Designing a minibinder for an ArnR1-like winged helix-turn-helix domain-containing protein from Caldisphaera

Target sequence: MVILVEQKKNRSRVKIYLDILETIEKEDKARLTRIMYNANIPYDRLLKYIDELKQKEIINEINDGDNRYYILTNKGKEFVKELKKIDSFLRGFGLSL

Starting binder: MDEEFREALEEFIEAFSFLIELAADSGPSFAELLELLVEDMLEKVPRSKHKDSKELRRVLRALLAQLKAIIARLEEEEEEEEEEE

The predicted pose of the binder on its target:
Amino acid sequence: MVILVEQKKNRSRVKIYLDILETIEKEDKARLTRIMYNANIPYDRLLKYIDELKQKEIINEINDGDNRYYILTNKGKEFVKELKKIDSFLRGFGLSL
Amino acid sequence: MDEEFREALEEFIEAFSFLIELAADSGPSFAELLELLVEDMLEKVPRSKHKDSKELRRVLRALLAQLKAIIARLEEEEEEEEEEE
Repeated sequence: MVILVEQKKNRSRVKIYLDILETIEKEDKARLTRIMYNANIPYDRLLKYIDELKQKEIINEINDGDNRYYILTNKGKEFVKELKKIDSFLRGFGLSL
Repeated sequence: MDEEFREALEEFIEAFSFLIELAADSGPSFAELLELLVEDMLEKVPRSKHKDSKELRRVLRALLAQLKAIIARLEEEEEEEEEEE
């Protein structure tokens, strides 16, 4: 009955954002390597998405010496919350982000 | 039956309307992200054999029209602000 979203290729840009943002949400703050692993995104592409999300003020970067972490902004938390509702609705249609 | 879909659709519209409100307070790039999301959904819905796919397409087209209008307005506002500076 439950059909998992296809993960082979061609995730939409928004689905990629959601995967990144969910990783950050789960970990409260996340290092780039954790995001890369959990969201399954090559390093070079992840850097581009991170820059986009920072520019849109969806995430913030926290630097602690040599350690770099990412957290959700308030806008980012609302974005994730609403995207999850939208994804859930689409799954009820047999679709996905 | 259709009642459950109607309720789910209303929640979907509410979620998207909130995102549109966030976009209106941001630059056009956030609204363009939402536009890409709606365009992606519009491409996928015709492949669904769900009984309510026509209604969903109608809603998505309305959301897309709203987003295109918002993007045009935001871009005009940015251009006007730069000229006045």

All structures and outcomes here are computed predictions, not experimental measurements.

1. The binder's Lys44 hydrogen-bonds to the target's backbone at Ser96 and Leu97. Would K44Q make binding worse or better? Neither, the prediction says, so the starting design remains the running best. Gln44 keeps the Ser96 bond and rests against the target's Leu95, suggesting that a positive charge is dispensable here.

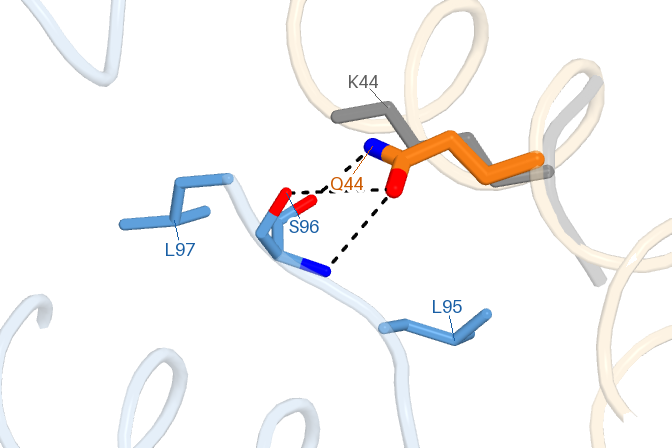
K44Q beside the target's Leu95, Ser96 and Leu97, with the old side chain gray, the new one orange and target residues blue. In every panel, a dashed line is a polar contact in that particular model; the text follows the consensus of the predictions, so the two can differ.

2. Phe18, in the binder's first helix, lies against the target's Glu78 and Glu82. Is F18K worth keeping? Yes, predicted binding improves greatly, and this becomes the running best. Lys18 lies along Glu82, and the second helix gains contacts with the target's Arg13, Tyr17 and Lys75. Lysine probably suits this acidic patch better than an aromatic ring, despite the target's nearby Lys85.

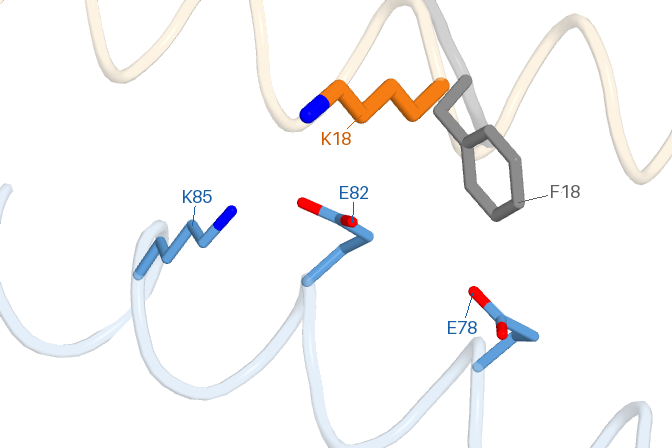
F18K with the target's Glu78, Glu82 and Lys85.

3. The binder's Leu22 touches the target's Lys75, while its loop residues Val45 and Pro46 make no lasting contact. What does L22K+V45A+P46K do to complex formation? It is predicted to be strongly disfavoured. Lys22 only grazes the target's Lys75 and Glu78, and the binder's Leu9 and Leu37 lose contacts. Looser packing may be responsible, but no one substitution can be blamed.

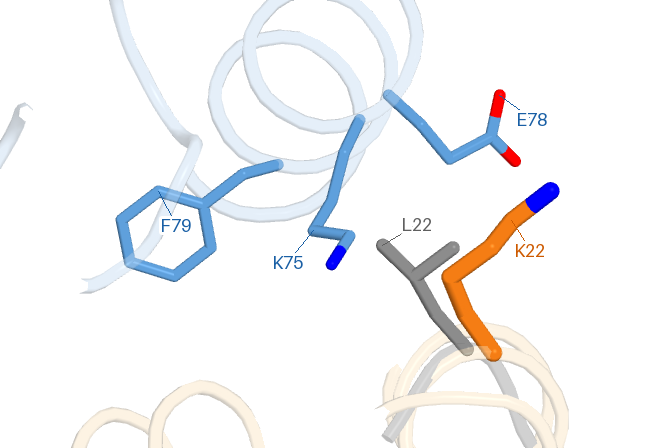
L22K with the target's Lys75, Glu78 and Phe79.

4. The binder's Leu22 meets the target's Lys75, Asp40 hydrogen-bonds to the backbone of its Arg13, and His50 has no steady partner. Does L22R+D40L+H50N bind tighter, looser or the same? Much looser, by prediction. No reliable bound arrangement emerges, so contacts cannot explain the result.

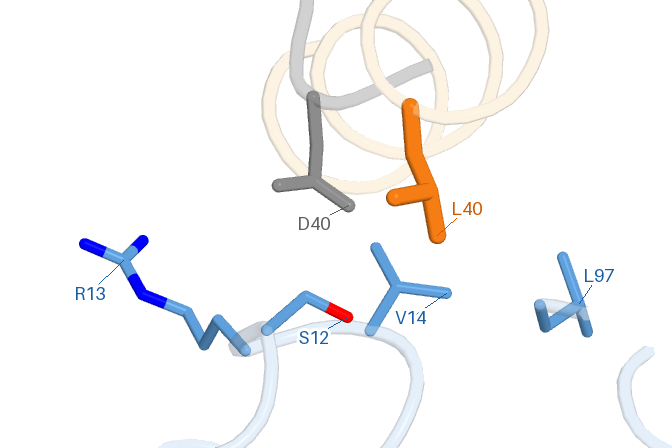
D40L with the target's Ser12, Arg13, Val14 and Leu97.

5. The binder's Ser29 touches the target's Lys56, Met41 touches its Leu90, and Pro46 is free of it. Would S29E+M41I+P46W worsen or improve binding? Neither is predicted, and the running best stands. Ile41 keeps the Leu90 contact, Glu29 only brushes Lys56, and Trp46 finds no partner. Contacts gained by the binder's Lys44 may offset those lost by Leu37.

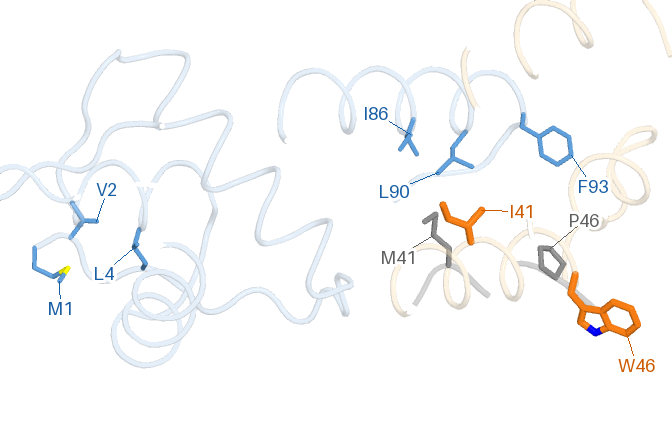
M41I and P46W with target residues including Ile86, Leu90 and Phe93.

6. The binder's Phe12 sits on the target's Ile86 and Phe89, Leu36 skims its Arg13 and Glu52, and His50 has no steady partner. Is F12L+L36E+H50N worth adopting? Yes, predicted binding improves, giving a new running best. Leu12 keeps the hydrophobic contacts, Asn50 stays unengaged, and Glu36 forms a salt bridge with Arg13. That charge pair is a plausible cause, though it is not tested alone.

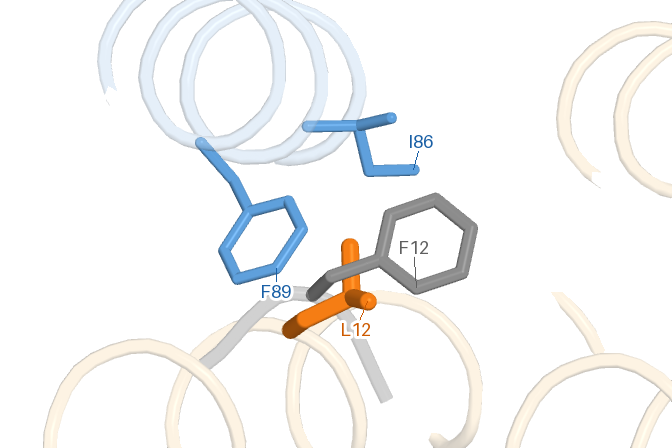
F12L with the target's Ile86 and Phe89.

7. Gly27, in a binder loop, makes no lasting target contact. How does G27N affect complex formation? It is predicted to be about unaffected, and Gly27 stays. Asn27 just reaches the target's Gln55, probably too peripheral a contact to matter.

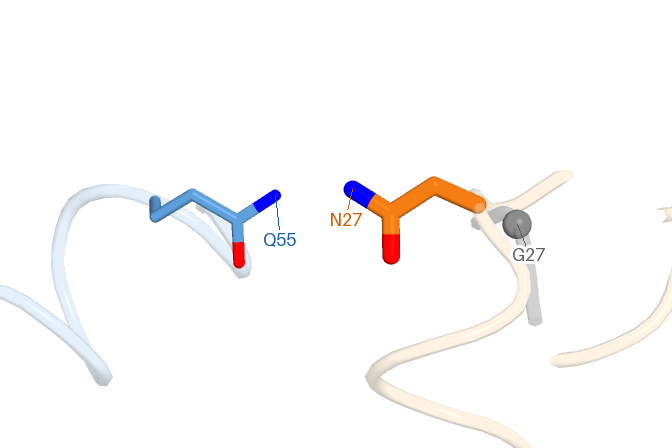
G27N with the target's Gln55.

8. The binder's Ala15 nestles against the target's Lys85 and Ile86. Is A15V tighter, looser or the same? About the same in the model, so Ala15 stays. Valine also reaches the target's Glu82, but the binder's Leu12 loses touch with Ile86, so the extra bulk may simply trade contacts.

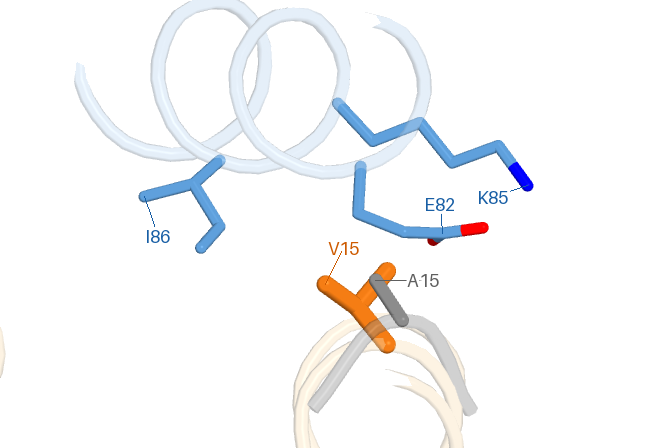
A15V with the target's Glu82, Lys85 and Ile86.

9. The binder's Leu22 lies on the target's Lys75 and Glu78, Glu36 pairs with its Arg13, and Lys44 holds its Leu95 and Ser96. Would L22F+E36S+K44R make binding worse or better? Much worse, the prediction says. Phe22 keeps only Lys75, Ser36 cannot form the salt bridge, and Arg44 shifts toward the target's Asn10, Arg11 and Ser12. Losing the charge pair may contribute.

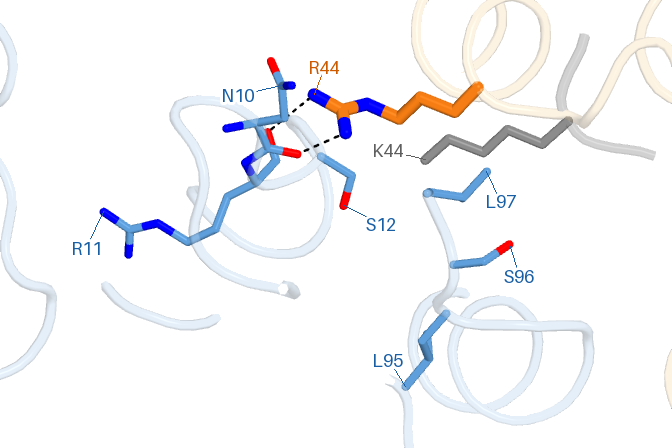
K44R with the target's Asn10 to Ser12 and Leu95 to Leu97.

10. The binder's Leu12 and Leu56 cover the target's Ile86, Phe89 and Phe93, while Ser29 grazes its Lys56. Is L12R+S29T+L56I worth keeping? No, predicted binding declines sharply, with no dependable model of the complex. Arginine's charge on a hydrophobic patch is the likeliest culprit.

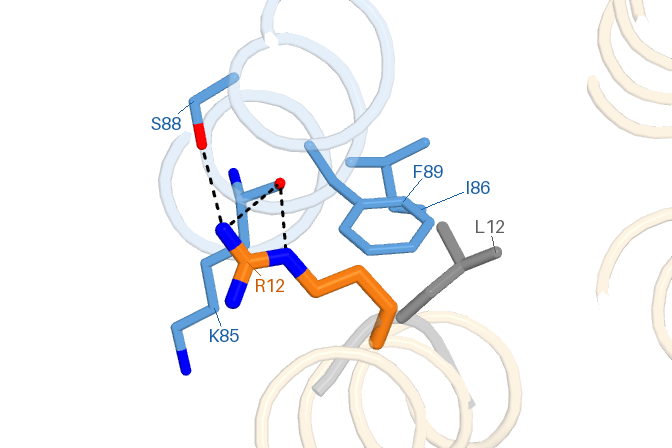
L12R with the target's Lys85, Ile86, Ser88 and Phe89.

11. The binder's Leu22 touches the target's Lys75 and Glu78, Phe30 its Ile58 and Phe79, and Asp40 just reaches its Leu97. What does L22R+F30Y+D40L do to complex formation? It is predicted to be favoured, and this becomes the running best. Arg22 forms a salt bridge with Glu78, Tyr30 adds contact with Lys75, and Leu40 settles against the target's Ser12 and Leu97. The binder's Lys18 also pairs with the target's Glu82. Matched charges and fuller packing probably both help. L22R and D40L also appear in mutant 4, so their effect seems to depend on the surrounding sequence.

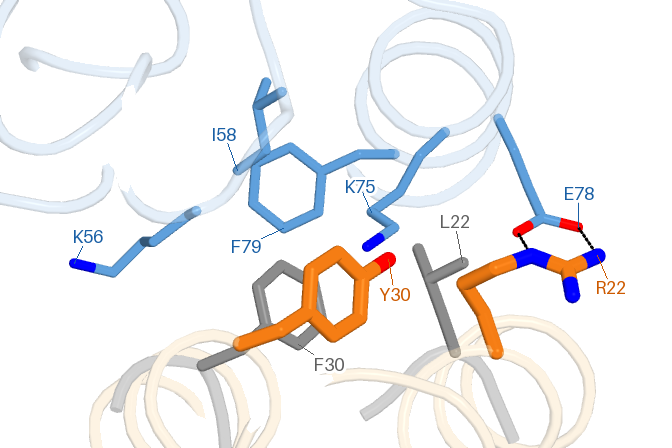
F30Y and L22R with the target's Lys56, Ile58, Lys75, Glu78 and Phe79.

12. The binder's Asp52 rests on the target's Phe93, Pro46 skims that ring, and Ser17 has no steady partner. Is S17D+P46K+D52N tighter, looser or the same? The same, by prediction, and it is set aside. Asn52 keeps the contact, while Asp17 and Lys46 stay clear of the target, probably explaining why their charges matter little.

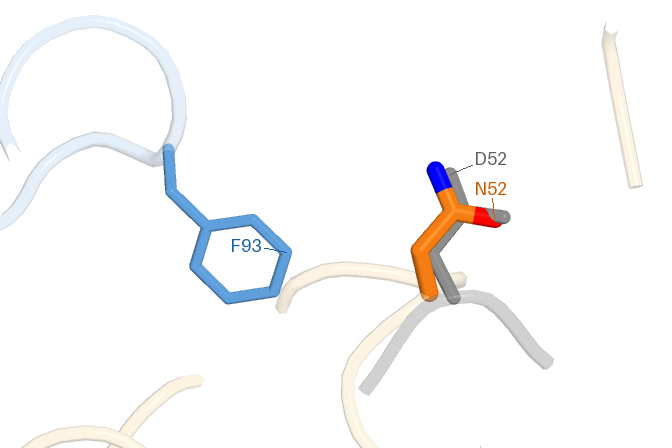
D52N with the target's Phe93.

13. The binder's Leu12 touches the target's Ile86 and Phe89, Lys44 runs along its Leu95 to Leu97, and Pro46 skims its Phe93. Would L12I+K44D+P46V worsen or improve binding? It is predicted to be far worse. Ile12 keeps its partners and Val46 has none, while Asp44 retains only Leu95 and loses the backbone hydrogen bond. Aspartate may be too short, and its charge ill suited to backbone carbonyls.

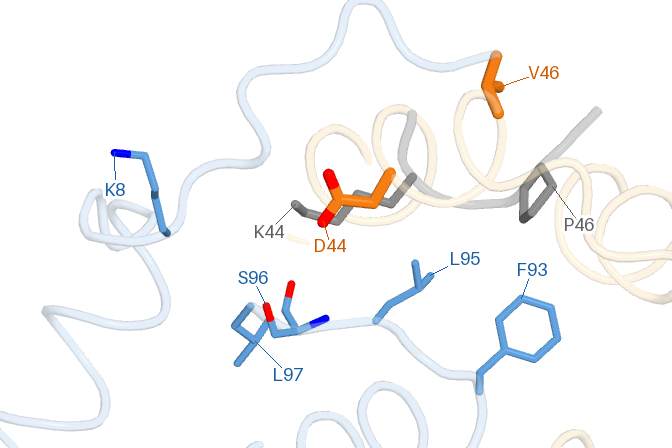
K44D and P46V with the target's Lys8, Phe93, Leu95, Ser96 and Leu97.

14. The binder's Ala8 and Leu56 meet the target's Phe89, Leu56 also its Phe93, and Leu37 its Val14, Leu83 and Ile86. Is A8G+L37M+L56R worth adopting? No, predicted binding falls steeply, and no trustworthy complex emerges. Glycine may weaken the helix, and arginine may fit poorly in the hydrophobic cluster.

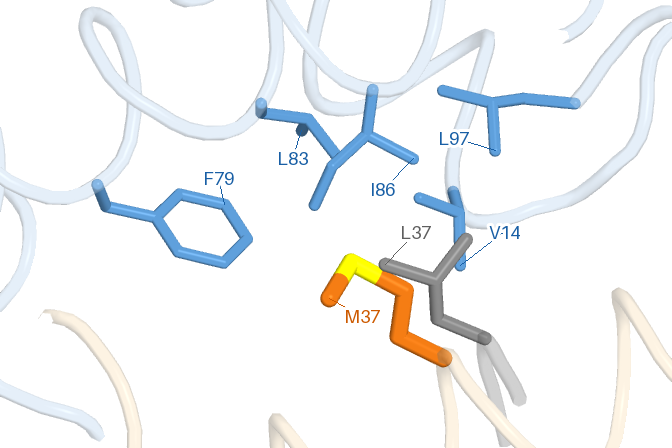
L37M with the target's Val14, Phe79, Leu83, Ile86 and Leu97.

15. The binder's Phe16 touches the target's Ile86, Tyr30 its Ile58, Lys75 and Phe79, and Leu34 grazes that Phe79. How does F16E+Y30F+L34M affect complex formation? It is predicted to be strongly disfavoured. All three keep their partners, though the binder's Phe5 and Lys44 lose some contact. Placing glutamate against hydrophobic Ile86 is a likely cost.

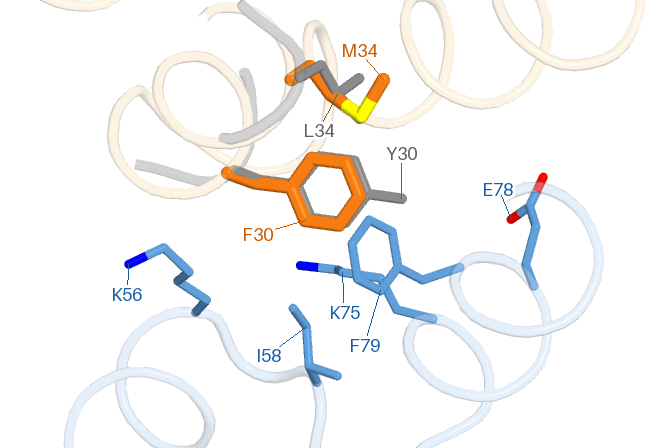
Y30F and L34M with the target's Lys56, Ile58, Lys75, Glu78 and Phe79.

16. The binder's Phe5 and Leu56 both contact the target's Phe89 and Phe93, and Phe16 contacts its Ile86. Is F5N+F16L+L56M tighter, looser or the same? Looser, in the model. Leu16 and Met56 keep their partners, but Asn5 loses Phe89, and the binder's Lys44 packs less closely. Thinner hydrophobic cover is a plausible reason.

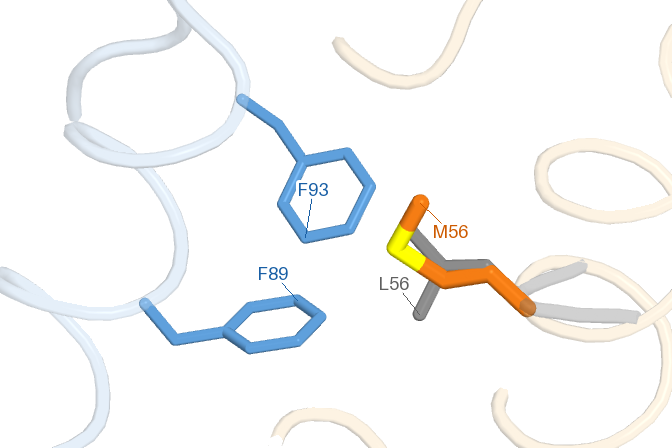
L56M with the target's Phe89 and Phe93.

17. The binder's Gly27 still has no steady partner. Would G27N make the present running best worse or better? Neither, the prediction says, so glycine stays. Asn27 now hydrogen-bonds to the backbone of the target's Gln55, but a bond at the edge may only replace one to water.

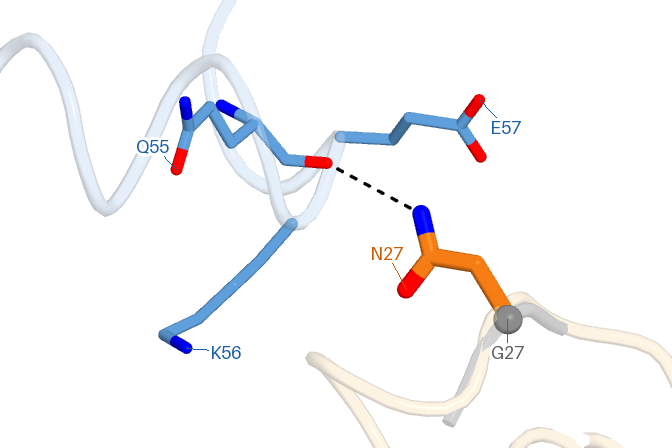
G27N with the target's Gln55, Lys56 and Glu57.

18. The binder's Leu34 grazes the target's Phe79, while the binder's Asp25 and Glu82 make no lasting contact. Is D25T+L34I+E82A worth keeping? Not especially, as predicted binding hardly changes. Ile34 sits more fully on Phe79, apparently to little effect, and Thr25 and Ala82 remain unengaged.

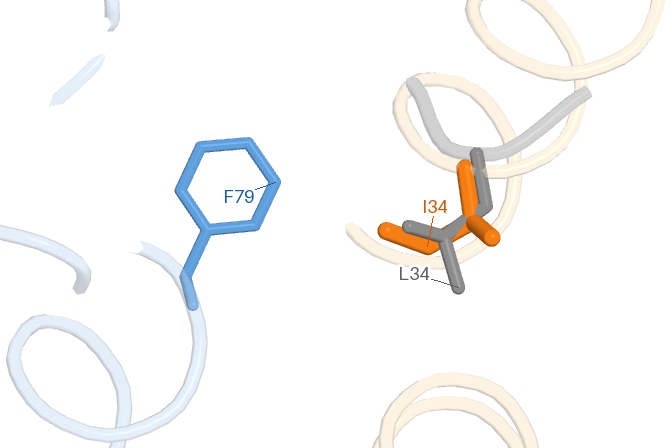
L34I with the target's Phe79.

19. The binder's Leu33 touches the target's Tyr17, Lys56 and Phe79, Met41 its Ile86 and Leu90, and Lys44 its Leu95 to Leu97. What does L33F+M41T+K44M do to complex formation? It is predicted to be strongly disfavoured. Phe33 keeps its partners, but Thr41 loses Ile86, and Met44 cannot make the hydrogen bond to Ser96. Both losses may contribute, as may crowding by the larger ring.

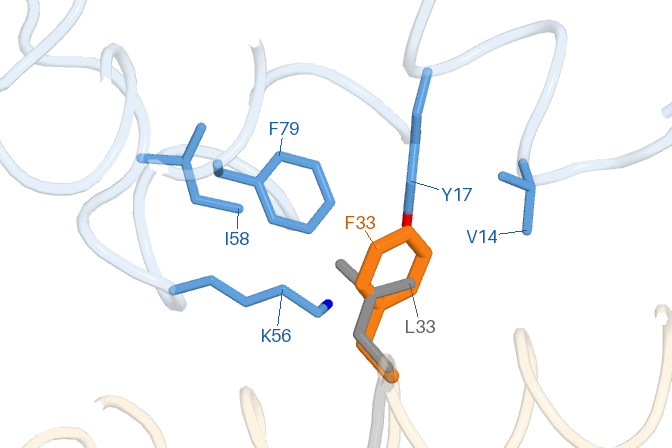
L33F with the target's Val14, Tyr17, Lys56, Ile58 and Phe79.

The best design overall is mutant 11, which carries F12L+F18K+L22R+F30Y+L36E+D40L+H50N and is predicted to bind far better than the start.

Final binder: MDEEFREALEELIEAFSKLIERAADSGPSYAELLEELVELMLEKVPRSKNKDSKELRRVLRALLAQLKAIIARLEEEEEEEEEEE

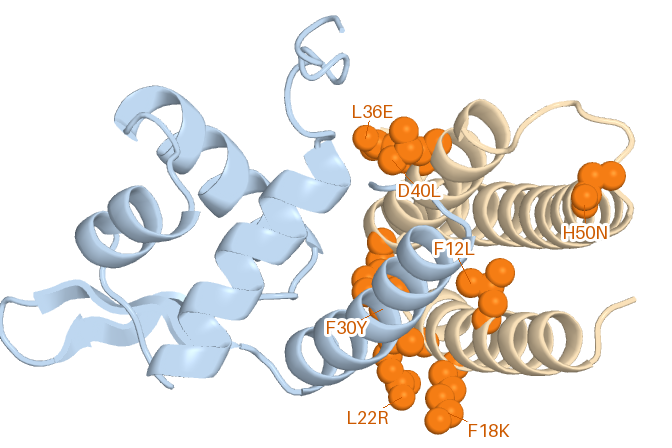
The final complex, with the target pale blue, the binder pale orange and the substituted side chains as orange spheres.

The predictions favour hydrophobic cover of the target's nonpolar face. The binder's Phe5, Ala8, Leu12, Phe16 and Leu56 cover the target's Ile86, Phe89 and Phe93. Its Leu19, Tyr30 and Leu33 surround the target's Phe79, and its Leu37, Leu40 and Met41 span the target's Val14, Leu83, Leu90 and Leu97.

Around this core they favour complementary charges: the binder's Lys18 and Arg22 opposite the target's Glu82 and Glu78, and its Glu36 opposite the target's Arg13. Binder position 44 seems to suit a long hydrogen-bond donor, lysine or glutamine, that reaches the target's Ser96 backbone. Only F18K shows a predicted gain on its own; the other gains come in groups.

Mutants that put a charge at binder positions 12, 16 or 56, or a small polar residue at 5 or 41, all fare worse in prediction, though each carries other substitutions. Extra contacts from binder positions 15, 27 and 34 bring no predicted benefit.